# Editing an antibody Fv against a PRC-barrel protein

The target was a PRC-barrel domain-containing protein from Haloarculaceae, possibly a single domain of it.

Target sequence: MSQVLANELADKRVLTTDGQEIGTLYSITADLDSGALDTLIVETDRHEVYGIESNANGRVSLPADTLEAISEHVVITPPE

Starting Fv, with VH and VL each numbered sequentially: VH: QVQLVESGGGVVQPGGSLRLSCAASGFTFSDYFMHWVRQVPGKGLEWVAIIHAQGDGKYYADSVQGRFTISRDNSKKTLFLRMNSLRAEDTAVYYCAKDIHPGGYMDYWGQGTLVTVSS VL: DIQMTQSPSTLSASVGDRVTITCRASQGILIALAWYQQKPGKAPKLLIYKASTLQSGVPSRFSGSGSGTEFTLTITSLQPEDFATYYCQQTLDKPTFGQGTKVEIK

This is the structural model for those sequences.
């Protein structure tokens, strides 16, 4: 299993760097071999985030390189 | 206070069409994803379709893809299911359900409307 | 599609009993799992979402646990109003339901 759950981060609000509320963090996955973060899974009511479409239940999978900061909130920025 | 009331069920021959409606009240309809779920009397539940809050995402179970169309009118607080090319296996009670959002959990359900497809 | 398998299909119990129902997913679904209660002639009622979060208004004798592929619903002291059919439902992707577990009075 290459997927890792970060349950202590679940339900944090997800914001852009300019403060737009995207939704809430559902999960973060990591590559078990390297330990590198892979994907942020965000629950959102938006059709898409940074050009990536949400699924039937309103979840979007964002590349981990969108992650800018974690504090009270998860802050994201457009992927490079 | 959340209420969902389905209507439009009835008896139809195979190959026929029906349009179901669901009138919503007691919540801000335009904020929530909405579902259709069906149940053959005496049997289990089968999810049918979901529509996103602004109507910009629509998803269907494989068993109804291409035959059913979910839609909504946020100004009238109404959810719809247009069913074409109906088959005997589509016979069921059809529920509309409100998504708790986020996540595909259905916190309020209507009473259901019966659709019977028989020759 | 993600298949959900419940066990047992039918369960006989007495008032006051501790009842457990299991639900197994055909692949990992994290905590994307709900439990519903349905009485004859009525619509389903949400009991638990996110595998273990109790819906508002649901009695505390209901609890859920599990993650990944195996989940349980527990009723710690069965009451007369709890005789019903219970369904699990995954919501990782397009929702699918388990086949149901009927809880009957012994």
């Amino acid at each position: 299993m290459s997927q890792v759950l970060a349950n202590e981060l679940a339900d944090k609000r997800v914001l852009t760097t300019d403060g737009q509320e995207i939704g809430t963090l559902y999960s973060i996955t990591a590559d078990l071999d390297s330990g590198a973060l892979d994907t942020l899974i965000v629950e959102t009511d938006r059709h898409e985030v940074y050009g990536i479409e949400s699924n039937a239940n309103g979840r979007v999978s964002l590349p981990a390189d969108t992650l800018e900061a974690i504090s009270e909130h998860v802050v994201i920025t457009p992927p490079e | 206070q959340v209420q969902l009331v389905e209507s439009g069920g009835g008896v139809v021959q195979p190959g026929g069409s029906l349009r179901l409606s669901c009138a919503a009240s007691g919540f801000t309809f335009s904020d929530y994803f909405m579902h259709w779920v069906r149940q053959v009397p005496g049997k289990g539940l089968e999810w049918v379709a979901i529509i996103h809050a602004q109507g910009d995402g629509k998803y269907y179970a494989d068993s109804v893809q291409g035959r059913f169309t979910i839609s909504r009118d946020n100004s009238k607080k109404t959810l719809f299911l247009r069913m074409n090319s109906l088959r005997a296996e589509d016979t069921a009670v059809y529920y509309c359900a409100k998504d708790i959002h986020p996540g595909g959990y259905m916190d309020y359900w209507g009473q259901g409307t019966l659709v019977t497809v028989s020759s | 599609d993600i298949q959900m398998t419940q066990s047992p299909s039918t369960l006989s119990a007495s008032v006051g009993d501790r009842v457990t129902i299991t639900c197994r997913a055909s692949q990992g679904i994290l905590i994307a799992l709900a439990w519903y209660q349905q009485k004859p002639g009525k619509a389903p009622k949400l009991l638990i979402y996110k595998a273990s979060t109790l819906q508002s208004g649901v009695p505390s004798r209901f609890s859920g646990s599990g993650s990944g592929t195996e989940f349980t619903l527990t009723i710690t002291s069965l009451q007369p109003e709890d005789f019903a059919t219970y369904y699990c439902q995954q919501t990782l992707d397009k929702p699918t339901f388990g086949q149901g577990t009927k809880v009957e009075i012994k």

Every structure here was predicted, and every binding outcome was inferred from those models without any measurement.

## 1. VH G104L

The first edit put leucine in place of VH G104, a CDR-H3 residue that only grazed the target's loop residue N57. Predicted binding was reduced, and the starting design remained the template. The edited Fv could not be placed reliably on the target, so its contacts were unknown. Glycine may have allowed a close fit or a backbone shape that a side chain disrupted.

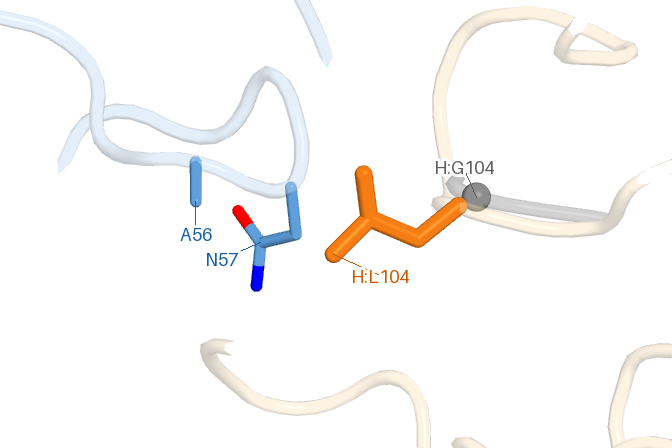
VH G104L beside target A56 and N57, with the old side chain in gray, the new one in orange and target residues in blue. Here and below, any dashes link polar atoms that lie close in one sampled model; the text follows the consensus of the predictions, so the two can differ.

## 2. VH P102V

VH P102 in CDR-H3, which rested against the target's strand residue E43, became valine. This design came out ahead in the prediction and became the template. Valine kept the E43 contact and also reached target T44 and D45. Its branched side chain, on a backbone freed from the proline ring, probably covered this stretch more fully.

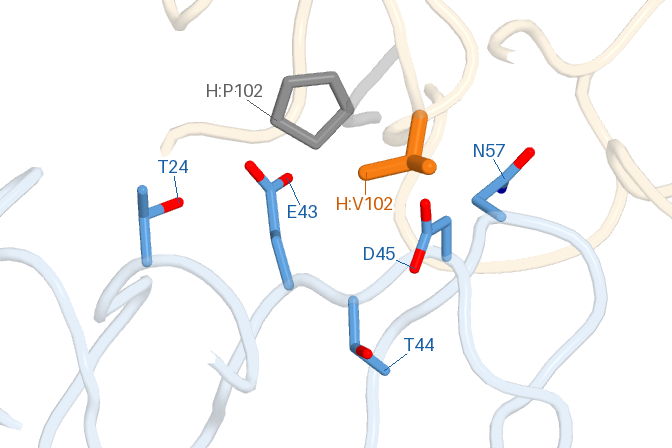
VH P102V with target T24, E43, T44, D45 and N57.

## 3. VL P95N

Asparagine replaced VL P95, a CDR-L3 residue in marginal contact with target N57. Predicted binding was greatly improved, and the edit was carried forward.

The new side chain hydrogen-bonded to N57, and the surrounding interface shifted. VH I50 met N57, VH Y105 bonded to target R59, and VL I31 settled against target Y26. Meanwhile, VL L30 left target Q3, and N57 lost a hydrogen bond from VL T91 and another from the VL D93 backbone. An amide, able to both donate and accept hydrogen bonds, likely suited N57 better than proline did, though the rearrangement may have contributed too.

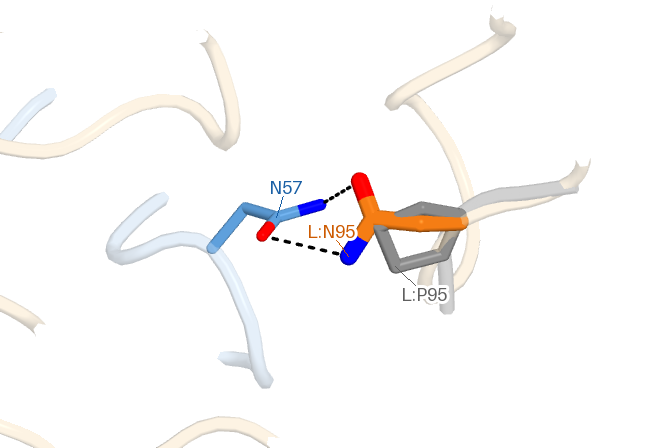
VL P95N with target N57.

## 4. VL D93A

VL D93 in CDR-L3 had no persistent contact with the target in the template, and this step changed it to alanine. The result was inferior by the score and was dropped. The A93 backbone bonded to target N57, but the neighboring VL K94 backbone lost its bond to that residue. This exchange did not clearly explain the decline, although aspartate may have helped shape the loop.

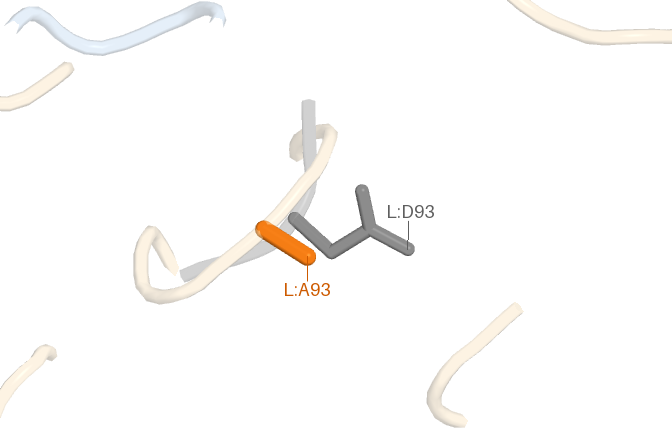
VL D93A, with no target residue near enough to be drawn.

## 5. VH G104N

VH G104, still just brushing target N57, was changed to asparagine. The design was expected to be a much weaker binder, so glycine stayed.

The asparagine lay against N57, and the VL L92 backbone gained a bond to target R59. However, VH F33 and I50 both lost contact with N57, and the VH G103 backbone lost its bond to R59. Since hydrophobic leucine and polar asparagine both did worse here, lack of room or a need for glycine's flexibility seemed the likely cause.

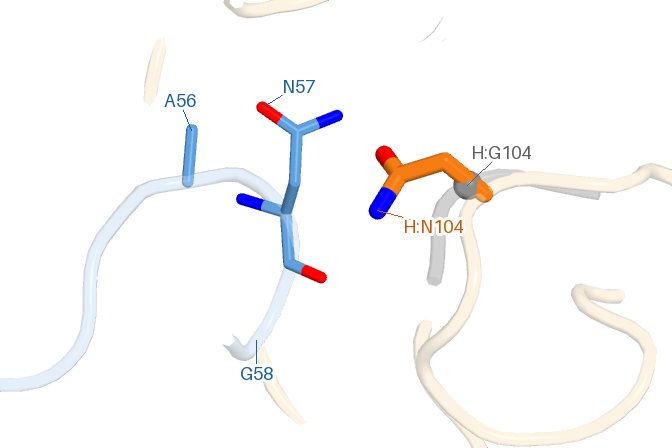
VH G104N with target A56, N57 and G58.

## 6. VH G103N

This edit placed asparagine at VH G103 in CDR-H3, whose backbone hydrogen-bonded to the backbone of target N57 and to target R59. It came out far behind in the prediction and was discarded.

The R59 bond survived, but the backbone pairing with N57 did not. VH I50, H101 and V102 also lost their respective contacts with target N57, D45 and E43. Adding a side chain probably pulled the loop out of its close fit.

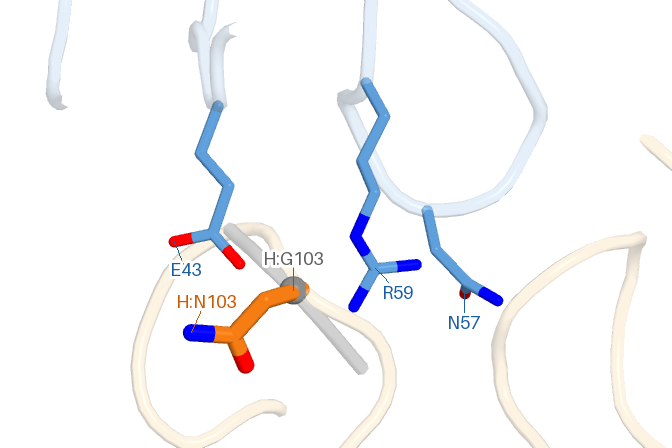
VH G103N with target E43, N57 and R59.

## 7. VL A32M

VL A32 in CDR-L1, bonded through its backbone to the target's strand residue Y26, became methionine. Predicted binding was reduced, and the template kept alanine. Methionine lay against Y26 and target R59, but the backbone bond disappeared, as did the contact between VH I50 and target N57. The longer side chain may have kept the backbone from approaching Y26.

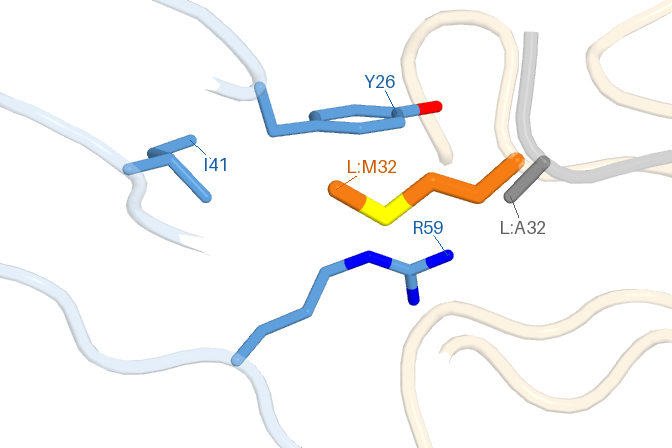
VL A32M with target Y26, I41 and R59.

## 8. VL L92I

Isoleucine replaced VL L92, a CDR-L3 residue that lightly touched target N55 and R59. The two designs were about level by the score, and leucine was retained. Isoleucine grazed the same residues as well as target Y26. Moving the branch point of a loosely engaged hydrophobic side chain apparently mattered little.

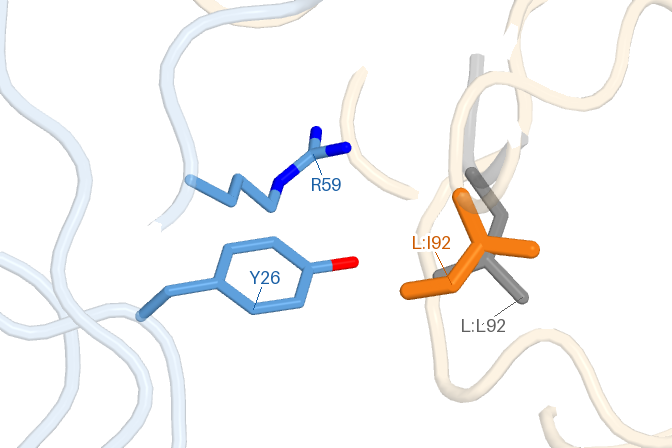
VL L92I with target Y26 and R59.

## 9. VH Y59W

VH Y59 in CDR-H2 hydrogen-bonded to the backbone of target S54 and lay over N55 and A56 in the same loop. With tryptophan in its place, predicted binding was essentially unchanged, and the template stayed as it was. Tryptophan kept the N55 and A56 contacts but lacked the S54 bond. Either that bond contributed little or the larger ring made up for it.

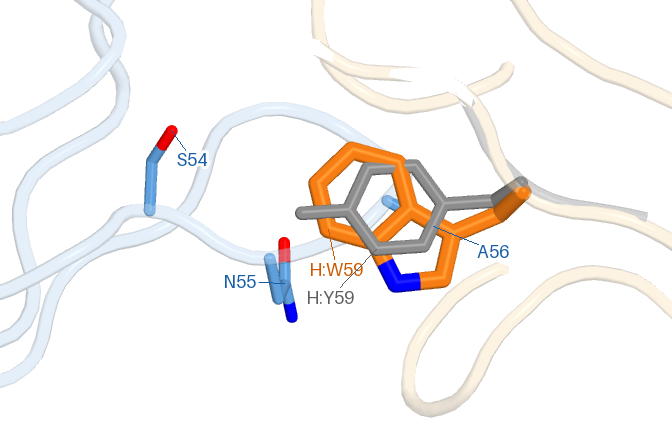
VH Y59W with target S54, N55 and A56.

## 10. VH V102S

Serine was substituted for VH V102, which sat against target E43, T44 and D45. The variant was expected to be a weaker binder and was not kept. Serine made only glancing contact with target T44 and N57. Together with step 2, this suggested that the position benefited from valine's nonpolar bulk, and that merely removing proline was not enough.

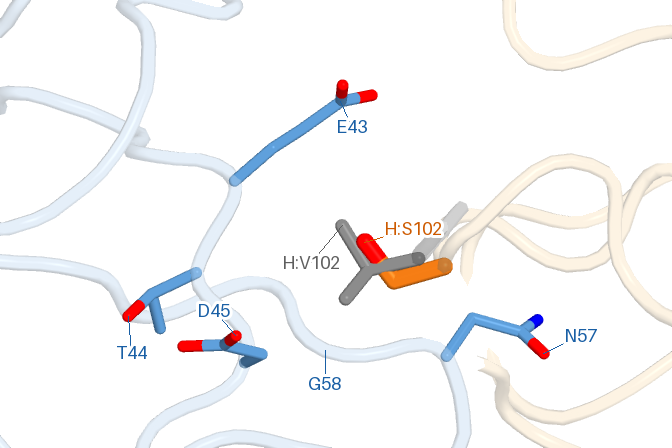
VH V102S with target E43, T44, D45, N57 and G58.

## 11. VH G103P

VH G103, with its backbone bonds to target N57 and R59, was changed to proline. The design was far inferior by the score, and glycine remained. No dependable binding geometry emerged, leaving no contacts to interpret. Proline restricts the backbone and lacks an amide hydrogen, but the decline with asparagine as well suggested a broader need for glycine's small size or flexibility.

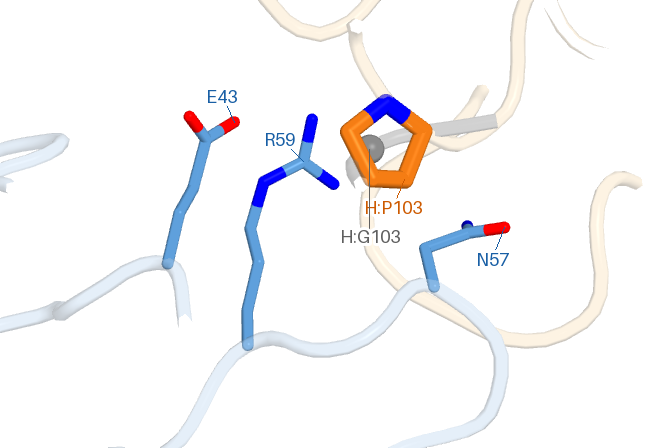
VH G103P with target E43, N57 and R59.

## 12. VL L92E

This step put glutamate at VL L92, which had only faint contact with target N55 and R59. The design was expected to be a stronger binder and became the new template.

Glutamate merely skimmed target Y26, N55 and R59, much as isoleucine had, while VL L30 regained contact with target Q3. A negative charge near R59 may have helped, which would fit the lack of change with isoleucine. No salt bridge appeared, however, so the contacts left the gain largely unexplained.

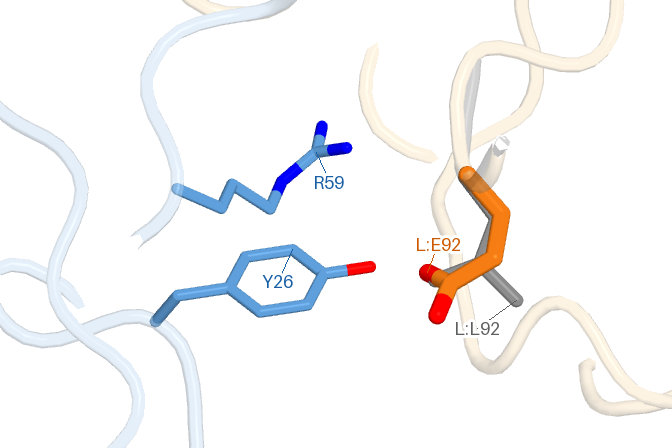
VL L92E with target Y26 and R59.

## 13. VL L30F

VL L30 in CDR-L1, nestled against the target's strand residues Q3 and Y26, became phenylalanine. Predicted binding held about steady, and the edit was not adopted. The ring kept both contacts and extended to target S27. This patch seemed to accept either hydrophobic side chain without rewarding the extra area.

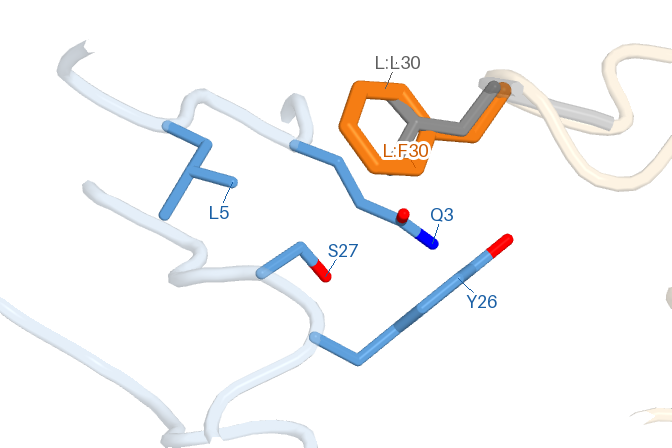
VL L30F with target Q3, L5, Y26 and S27.

## 14. VL A32K

Lysine replaced VL A32, whose backbone was bonded to target Y26. It came out behind in the prediction, so alanine stayed.

Like methionine, lysine leaned on target Y26 and R59 and gave up the backbone bond. It also brought a positive charge close to R59, while VH Y105 lost its bond to R59 and VL L30 left target Q3. Bulk was the likely problem shared by both edits, with repulsion a possible extra cost here.

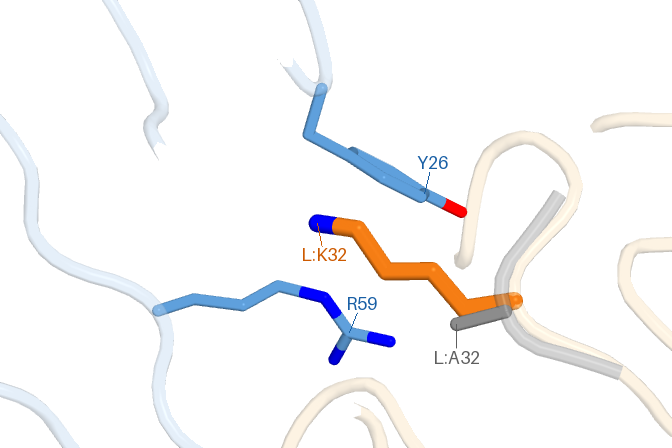
VL A32K with target Y26 and R59.

## 15. VH D31N

VH D31 in CDR-H1, at the fringe of target D45, was changed to asparagine. Neither design was clearly ahead in the prediction, and aspartate was kept. Asparagine had no lasting target contact, though VL I31 picked up one with target L5. Any repulsion between the two aspartates had probably been too weak to matter.

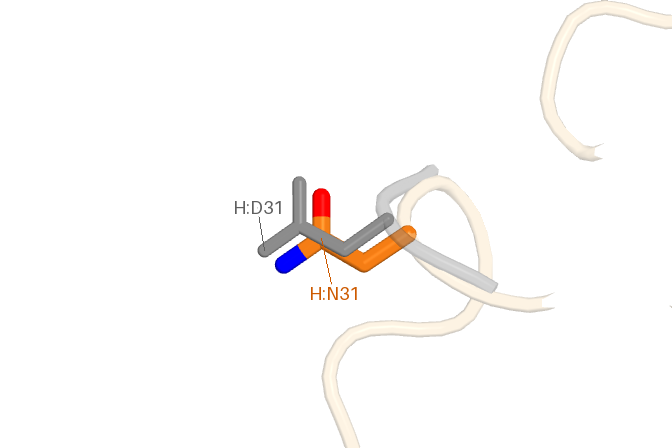
VH D31N, with no target residue within drawing range.

## 16. VH D56Y

Tyrosine replaced VH D56 in CDR-H2, which rested on the target's loop residue H47 and bonded to it through the binder backbone. Predicted binding was about the same, leaving the template unaltered. Tyrosine still contacted H47 but lost the hydrogen bond. Contact between the rings may have offset that loss, or the site may have contributed little.

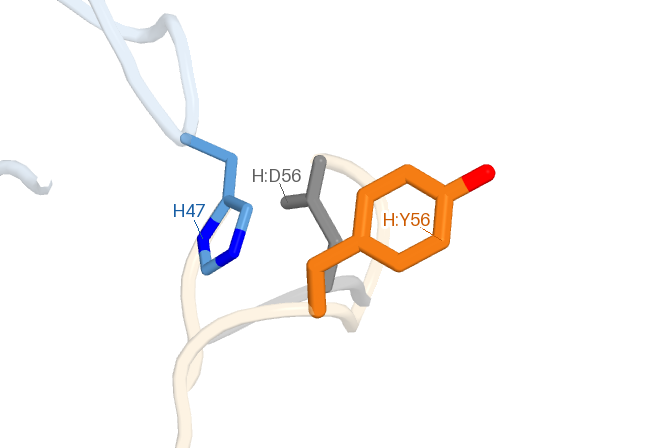
VH D56Y with target H47.

## The resulting design

The best design was the template from step 12, carrying VH P102V, VL P95N and VL L92E. It was expected to be a much stronger binder than the starting Fv, although its modelled interface was only moderately confident.

Final sequence: VH: QVQLVESGGGVVQPGGSLRLSCAASGFTFSDYFMHWVRQVPGKGLEWVAIIHAQGDGKYYADSVQGRFTISRDNSKKTLFLRMNSLRAEDTAVYYCAKDIHVGGYMDYWGQGTLVTVSS VL: DIQMTQSPSTLSASVGDRVTITCRASQGILIALAWYQQKPGKAPKLLIYKASTLQSGVPSRFSGSGSGTEFTLTITSLQPEDFATYYCQQTEDKNTFGQGTKVEIK

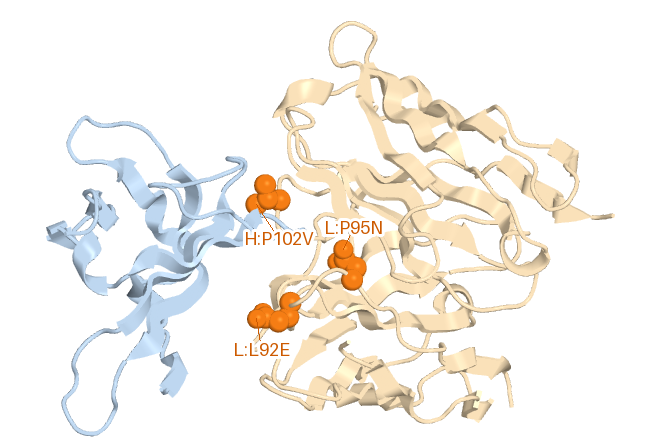
The whole final complex, with the target in pale blue, the binder in pale orange and side chains that differ from the start as orange spheres.

## What the predictions favored for this target

The modelled interface centered on target N57 and R59. The predictions favored an asparagine at VL 95 to hydrogen-bond with N57, glycines at VH 103 and 104 for a close backbone approach, and valine at VH 102 to cover target E43 through D45. They also favored a small residue at VL 32, whose backbone bonded to target Y26. Glutamate at VL 92 and aspartate at VL 93 were preferred, for less certain reasons.

Other contacts came from positions that were never edited, so their side-chain preferences remained untested. VH F33, I50 and H52 met the target's N55–G58 stretch, and VH H101 bonded to target D45. VH Y105 and the VL T91 and K94 residues added hydrogen bonds around target N57 and R59, while VL K50 formed salt bridges with target D11 and E43.

VL 30 and VH 31, 56 and 59 tolerated the replacements tried, with no predicted gain. The predictions argued against replacing either glycine at VH 103 and 104, shrinking VH 102 to serine, or putting a long side chain at VL 32, even when the new residue added contacts of its own.